# Substitutions in a minibinder against an EthD domain-containing protein

The target is an EthD domain-containing protein from Chaetothyriales.

Target sequence: MTFHVQVLYPNDEGAKFDLDYYVKTHMPLVVEKWSKYGLKGYNVTEYKPGPDGAKPKYSTSGTLIWDKPEDVQTAMGSGDDAAAIFGDIPNFSNVQPIILSGPIVDSK

Starting binder sequence: SKKELKEKSEKKFKRALITFGNMYQYFKEKAREKFGIEISLNTFKKIVERAYLEVYEETGDPDKVSYKDIFDRIIELIEEYKKELQ

Here is the predicted structure of the unmutated complex.
């Protein structure tokens, strides 16, 4: 069963996010550290204003794609590998991410 | 020197706070799932500090403090926190 971990970066007043660093440096680091624990791939979404022009609640998300939720638990507890990933966040974001996870229950 | 060792430990603690702070939502959900409790960010930061100190005190050497040991200690301390609420 495909399992997604979605990492969302809040876009509150004063939030800053370096998308170029995230795409070019951070996400390759994530792949480098976590492919051995079963990370299958990722998507990065840059959010745009809604139909009313309102500022999006989140500026960016990274979706991490896994086959098994057990692999996510192993990756999160992977010691220095996880520390390298989460310790890198200040290089591109001044806010803590929101982390959501769950199985994909339908796709086409 | 002992001054350099203390400065190194303080740097590592600050890095641990950043690292585990960015994992707060993971631990918040884990606490709800495993122990049925809610943990505020402030409480979580205190747990991280205590976890770091307990692991650090085992050797007195910041180079021997592993993030895996801190991670595991955080889980243990969350369980202890549940017992304090009862």
């Amino acid at each position: 069963m495909t399992f997604h971990v979605q990492v969302l970066y809040p876009n509150d007043e004063g939030a800053k996010f370096d998308l170029d660093y995230y795409v070019k440096t951070h996400m390759p680091l994530v792949v480098e550290k976590w492919s051995k624990y079963g990370l299958k791939g990722y998507n990065v979404t840059e959010y745009k204003p809604g139909p009313d022009g309102a500022k999006p609640k989140y500026s960016t998300s990274g979706t991490l794609i896994w086959d098994k939720p057990e692999d996510v638990q192993t990756a999160m507890g992977s010691g220095d590998d996880a520390a390298a990933i989460f310790g890198d966040i200040p290089n591109f974001s001044n806010v803590q991410p929101i982390i959501l996870s769950g199985p994909i229950v339908d796709s086409k | 020197s002992k001054k350099e060792l203390k400065e190194k430990s303080e740097k590592k603690f600050k890095r641990a706070l950043i690292t585990f702070g960015n994992m707060y939502q993971y631990f918040k959900e884990k606490a709800r799932e495993k122990f049925g409790i809610e943990i505020s960010l402030n409480t979580f930061k205190k747990i991280v500090e205590r976890a770091y100190l307990e692991v650090y005190e085992e050797t007195g050497d910041p180079d021997k403090v592993s993030y895996k040991d801190i991670f595991d200690r955080i889980i243990e301390l969350i369980e202890e926190y549940k017992k304090e609420l009862q």

All structures and changes in binding described here are computed predictions, not measurements.

## L41F/Y67P/F71I

Applied to the starting binder, L41F/Y67P/F71I is predicted to be highly detrimental to binding. Originally, Y67 in the binder's third helix rests against target G79 and A83, F71 covers target M76 and G77, and L41 in the second helix grazes target Q96. The variant cannot be placed reliably on the target. Removing two aromatic rings and putting proline in a helix could both contribute, but their effects cannot be separated.

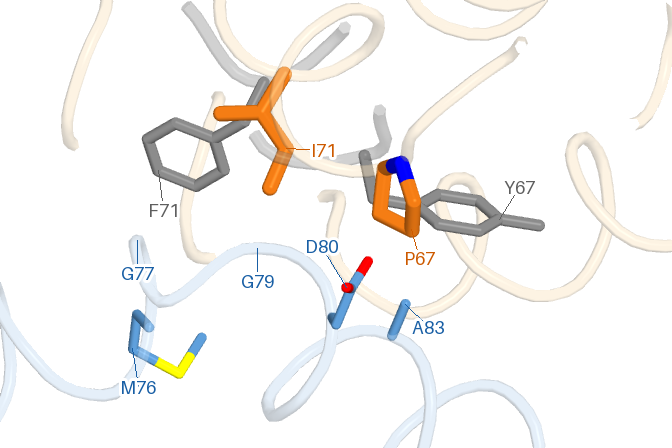
Y67P/F71I near target M76, G77, G79 and A83, with old side chains gray, new ones orange and target residues blue. Each close-up shows one of several predicted models, with close polar atoms joined by dashes; the text follows the consensus of the predictions, so the two can differ.

## Y67R

Owing to Y67R alone, the modelled complex weakens greatly and has no dependable arrangement. Target G79 and A83 offer backbone and a methyl group, a surface that probably suits the flat tyrosine ring better than a flexible, charged arginine.

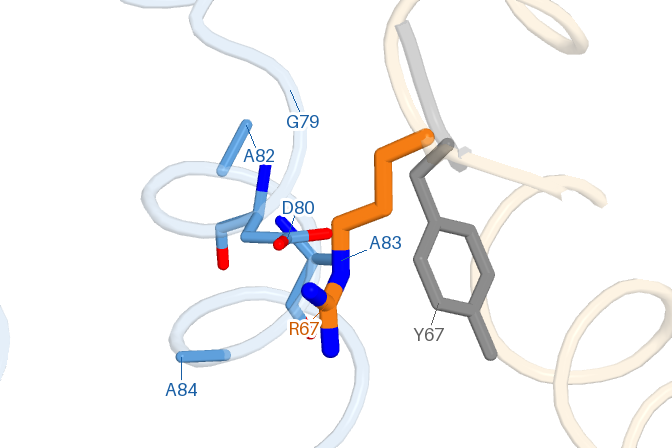
Y67R overlaid on the earlier design's pose, beside target G79, D80 and A83.

## G21R/M23F/K68T

Relative to the starting design, G21R/M23F/K68T sharply weakens the predicted association. In the binder's first helix, G21 makes a backbone hydrogen bond to target Q96 and M23 lies against target M76 and F86, while K68 in the third helix skims target G77 and G79. No convincing complex emerges after the change. Extra bulk at 21 or 23 may crowd the interface, although neither is tested alone.

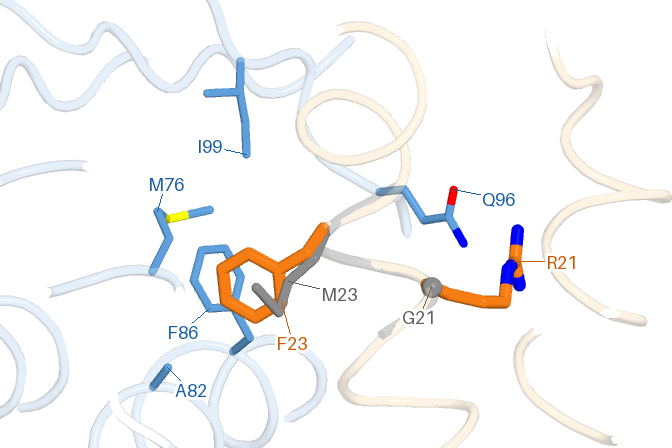
G21R/M23F superimposed on the earlier design's pose, with target M76, F86 and Q96.

## M23I/L41S/K68L

For this binder, M23I/L41S/K68L is expected to hinder binding severely. The binder's placement becomes uncertain, so new contacts cannot be assigned. Branched isoleucine may fit target M76 and F86 less readily than pliable methionine, but changes to the light contacts of binder L41 and K68 could also matter.

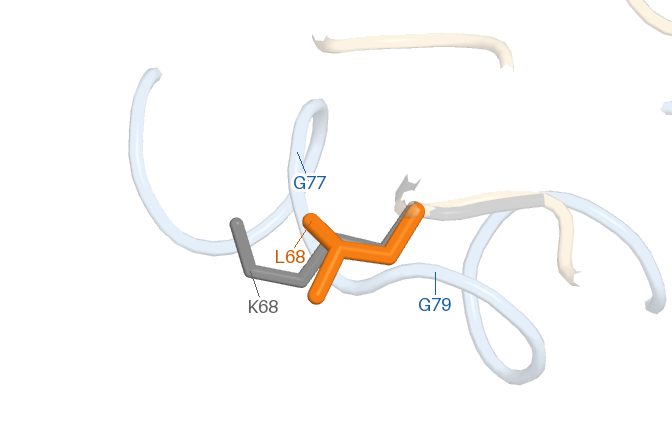
K68L overlaid on the earlier design's pose, next to target G77 and G79.

## Y67H

After Y67H, the computed affinity is much lower, and no reliable binding mode remains. Histidine keeps a ring but is smaller and more polar, which suggests that aromaticity alone cannot replace the broad face that tyrosine presents to target G79 and A83.

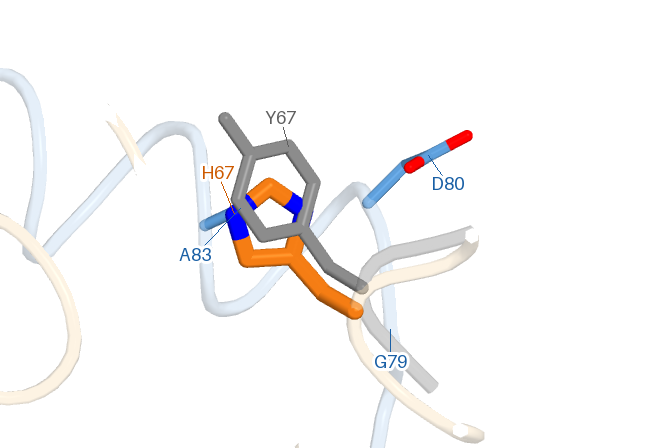
Y67H with target G79, D80 and A83.

## I18Q/Q25S/L41E

Against the target, the I18Q/Q25S/L41E variant is predicted to perform better than the starting design. In the binder's first helix, Q18 keeps the contact that isoleucine makes with target P90. Binder S25 still lies against target strand residues I98 and I99, and adds a hydrogen bond to the I99 backbone. Binder E41 turns a glancing contact with target Q96 into a hydrogen bond, and binder T19 now also reaches target F86.

The new hydrogen bonds plausibly explain the gain, with a short hydroxyl side chain well suited to nearby strand backbone, but no single substitution can be credited. All three are carried forward.

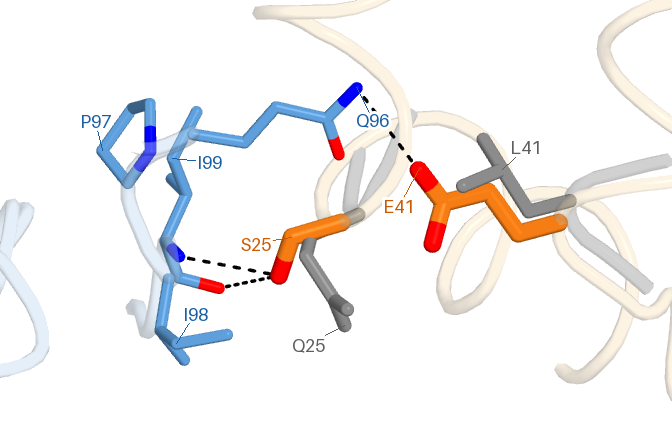
Q25S/L41E beside target Q96, P97, I98 and I99.

## G21E/Y26F/Y56F

Applied to this new design, G21E/Y26F/Y56F is predicted to be very detrimental to binding. Binder E21 retains the backbone hydrogen bond to target Q96. Binder F26 keeps the tyrosine's contact with target M76 and adds target Q73, which also gains a hydrogen bond from binder K30. Position 56 makes no lasting contact either way. These contacts do not explain the loss.

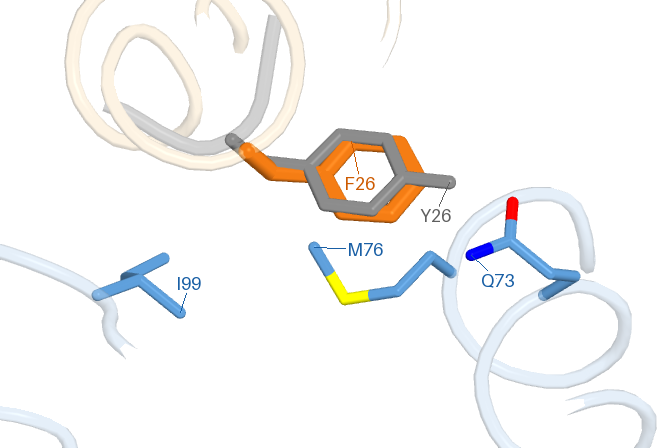
Y26F among target Q73, M76 and I99.

## S25E

Owing to S25E, the modelled complex becomes far weaker and loses any well-defined geometry. Glutamate cannot donate a side-chain hydrogen bond as serine can, and it brings a charge up to the nonpolar target residues I98 and I99. Because the similarly sized glutamine fits here in the starting design, charge is a likelier cause than length alone.

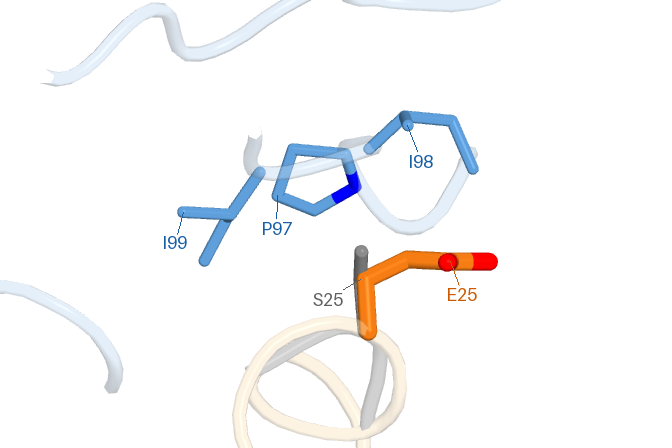
S25E superimposed on the earlier design's pose, with target P97, I98 and I99.

## Y67K

Relative to the best design so far, Y67K greatly weakens the predicted association. As with arginine, trading the ring over target G79 and A83 for a positive chain leaves no trustworthy complex. The nearby negative charge of target D80 apparently does not compensate.

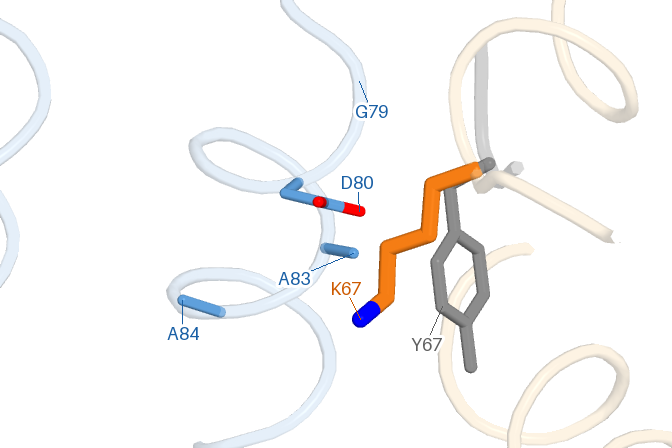
Y67K overlaid on the earlier design's pose, near target G79, D80 and A83.

## N22R/K68R/F71M

For this binder, N22R/K68R/F71M is expected to hinder binding strongly. In the first helix, N22 hydrogen bonds to the backbone of target F86 and nestles among target F86, I89 and P97. Arginine keeps the bond but exchanges I89 and P97 for target P90. Binder R68 reaches target Q73 and hydrogen bonds to T74, while binder M71 keeps target M76 and swaps G77 for Q73.

Other contacts appear, including a salt bridge from binder R15 to target D80, but binder Q18, G21 and Y67 lose their links to target P90, Q96 and A83, respectively. The interface seems to shift, gaining contacts worth less than those it gives up.

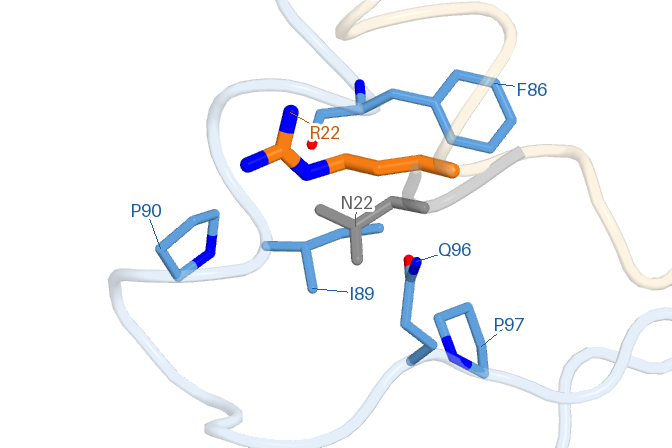
N22R with target F86, I89, P90 and P97.

## N22H/E41D/F71Y

After N22H/E41D/F71Y, the computed affinity is lower. Binder H22 preserves the asparagine's contacts and adds target P90 and Q96, and binder Y71 covers target M76 and G77 as phenylalanine does. The shorter D41 loses the hydrogen bond to target Q96. That loss, or a poorer fit of the larger residues at 22 and 71, may be responsible.

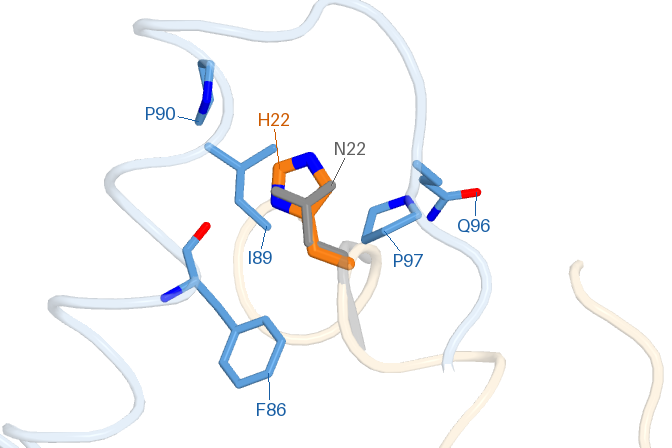
N22H among target F86, I89, P90, Q96 and P97.

## K68Y

The K68Y variant is predicted to perform far worse against the target than the best design so far. Lysine only brushes target G77 and G79, yet with tyrosine the binder finds no dependable placement. There may be too little room here for a rigid ring.

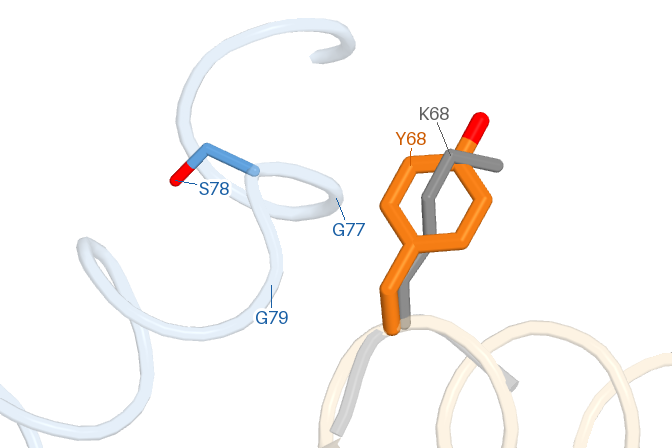
K68Y superimposed on the earlier design's pose, beside target G77, S78 and G79.

## Y24G

Applied to the best design so far, Y24G is predicted to benefit binding. In the binder's first helix, Y24 only grazes target Q96, and glycine makes no persistent contact. The hydrogen bond from binder E41 to target Q96 also disappears, so it seems dispensable. The contacts do not account for the gain, though removing a bulky ring may let its neighbours settle more comfortably. Y24G is carried forward.

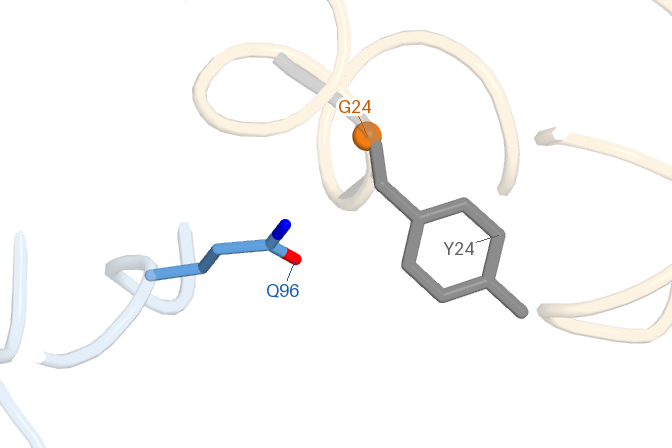
Y24G next to target Q96.

## L5I/E29Q/L53E

With L5I/E29Q/L53E, the modelled complex stays about as strong as before. Binder positions 5 and 29 in the first helix and 53 in the second have no lasting target contact before or after, consistent with a neutral result. This design is not carried forward.

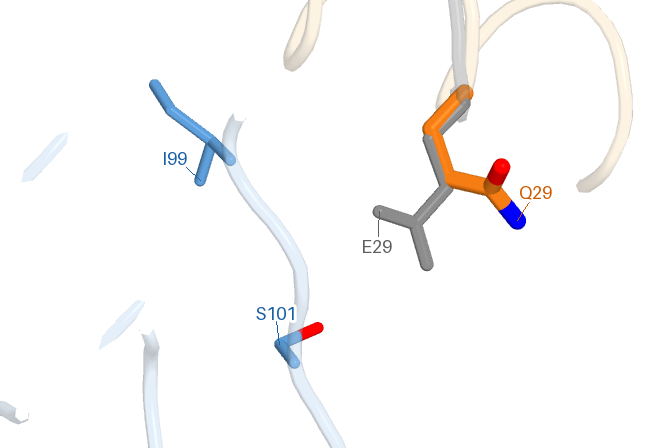
E29Q near target I99 and S101.

## K68Q

Relative to the best design so far, K68Q weakens the predicted association. Glutamine replaces the lysine's light touch with hydrogen bonds to the backbone of target G77 and G79, and binder Y67 gains one to the backbone of target M76. However, binder T19 loses its packing against target A83, as does binder N22 against target F86. A closer grip by the third helix may come at the expense of the first.

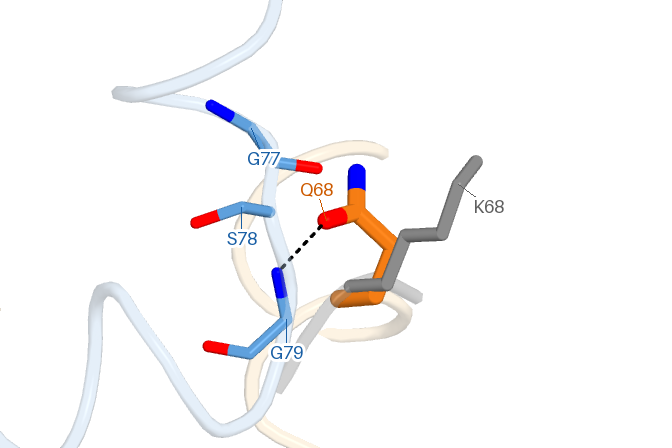
K68Q with target G77, S78 and G79.

## Q18A/K68F/F71I

For this binder, Q18A/K68F/F71I is expected to hinder binding greatly, and no credible complex results. Alanine offers less surface to target P90, isoleucine removes the ring over target M76 and G77, and phenylalanine puts one beside target G77 and G79. The last echoes K68Y, although any of the three could contribute.

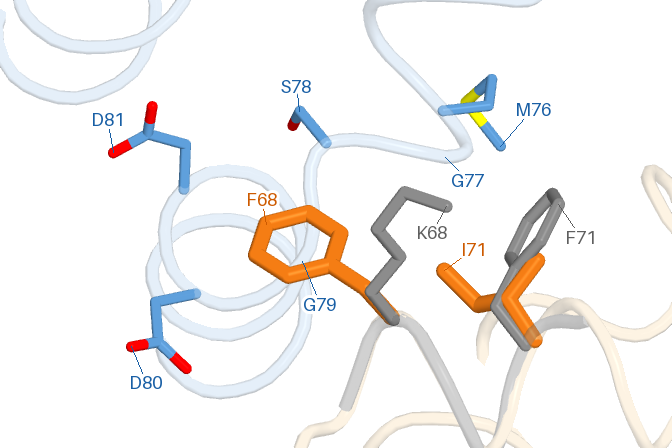
K68F/F71I overlaid on the earlier design's pose, near target M76, G77 and G79.

## T19I/E29Q/E49K

After T19I/E29Q/E49K, the computed affinity is higher. Binder T19 touches target A83 and F86, whereas I19 touches only A83, whose methyl group may suit a fully nonpolar partner. Binder Q29 forms a hydrogen bond to target strand residue S101, and position 49 in the second helix remains without a lasting contact. E29Q makes no such bond in the neutral L5I/E29Q/L53E design, so its role appears to depend on context. The gain belongs to the group, and all three are kept.

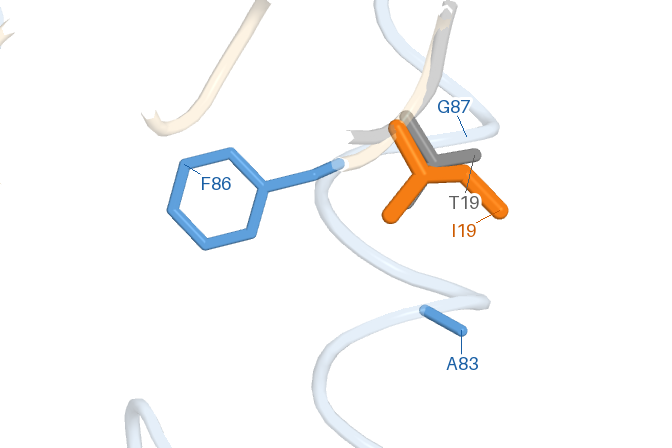
T19I beside target A83, F86 and G87.

## The design with I18Q/T19I/Y24G/Q25S/E29Q/L41E/E49K

This combination is the best overall and is predicted to bind far better than the starting design, through a confidently modelled interface.

Final binder sequence: SKKELKEKSEKKFKRALQIFGNMGSYFKQKAREKFGIEISENTFKKIVKRAYLEVYEETGDPDKVSYKDIFDRIIELIEEYKKELQ

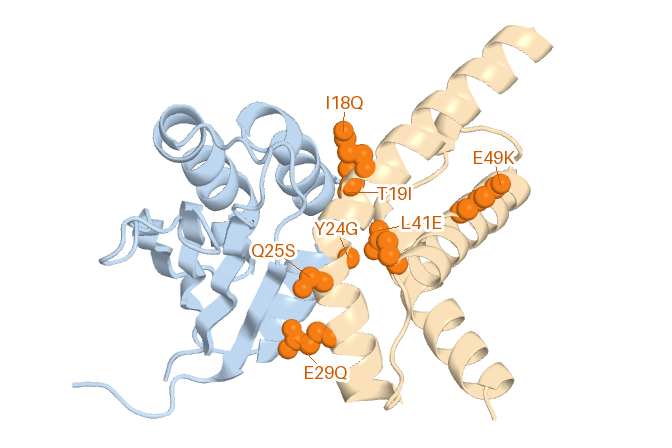
The whole final complex, with the target pale blue, the binder pale orange and side chains that differ from the start as orange spheres.

The predictions favor a first helix that combines nonpolar packing with hydrogen bonds to the target's backbone. Binder R15, N22 and S25 bond to the backbone of target G87, F86 and I99, respectively, with a compact amide favored at 22 and a small hydroxyl side chain at 25. The backbone of binder G21 bonds to target Q96, and binder Q29 can reach target S101. Packing comes from binder Q18 on target P90, I19 on target A83, M23 on target M76 and F86, and Y26 on target M76. Glycine is preferred to tyrosine at binder position 24.

In the binder's third helix, the predictions favor tyrosine at 67 over target G79 and A83, phenylalanine at 71 over target M76 and G77, and a lightly touching lysine at 68. Single substitutions argue against positive chains or histidine at 67, tyrosine or glutamine at 68, and glutamate at 25. Replacing binder G21, N22, M23, Y26 or F71 also looks unfavorable, though that evidence comes only from combined substitutions. Extra hydrogen bonds are not favored when they cost the first helix its packing.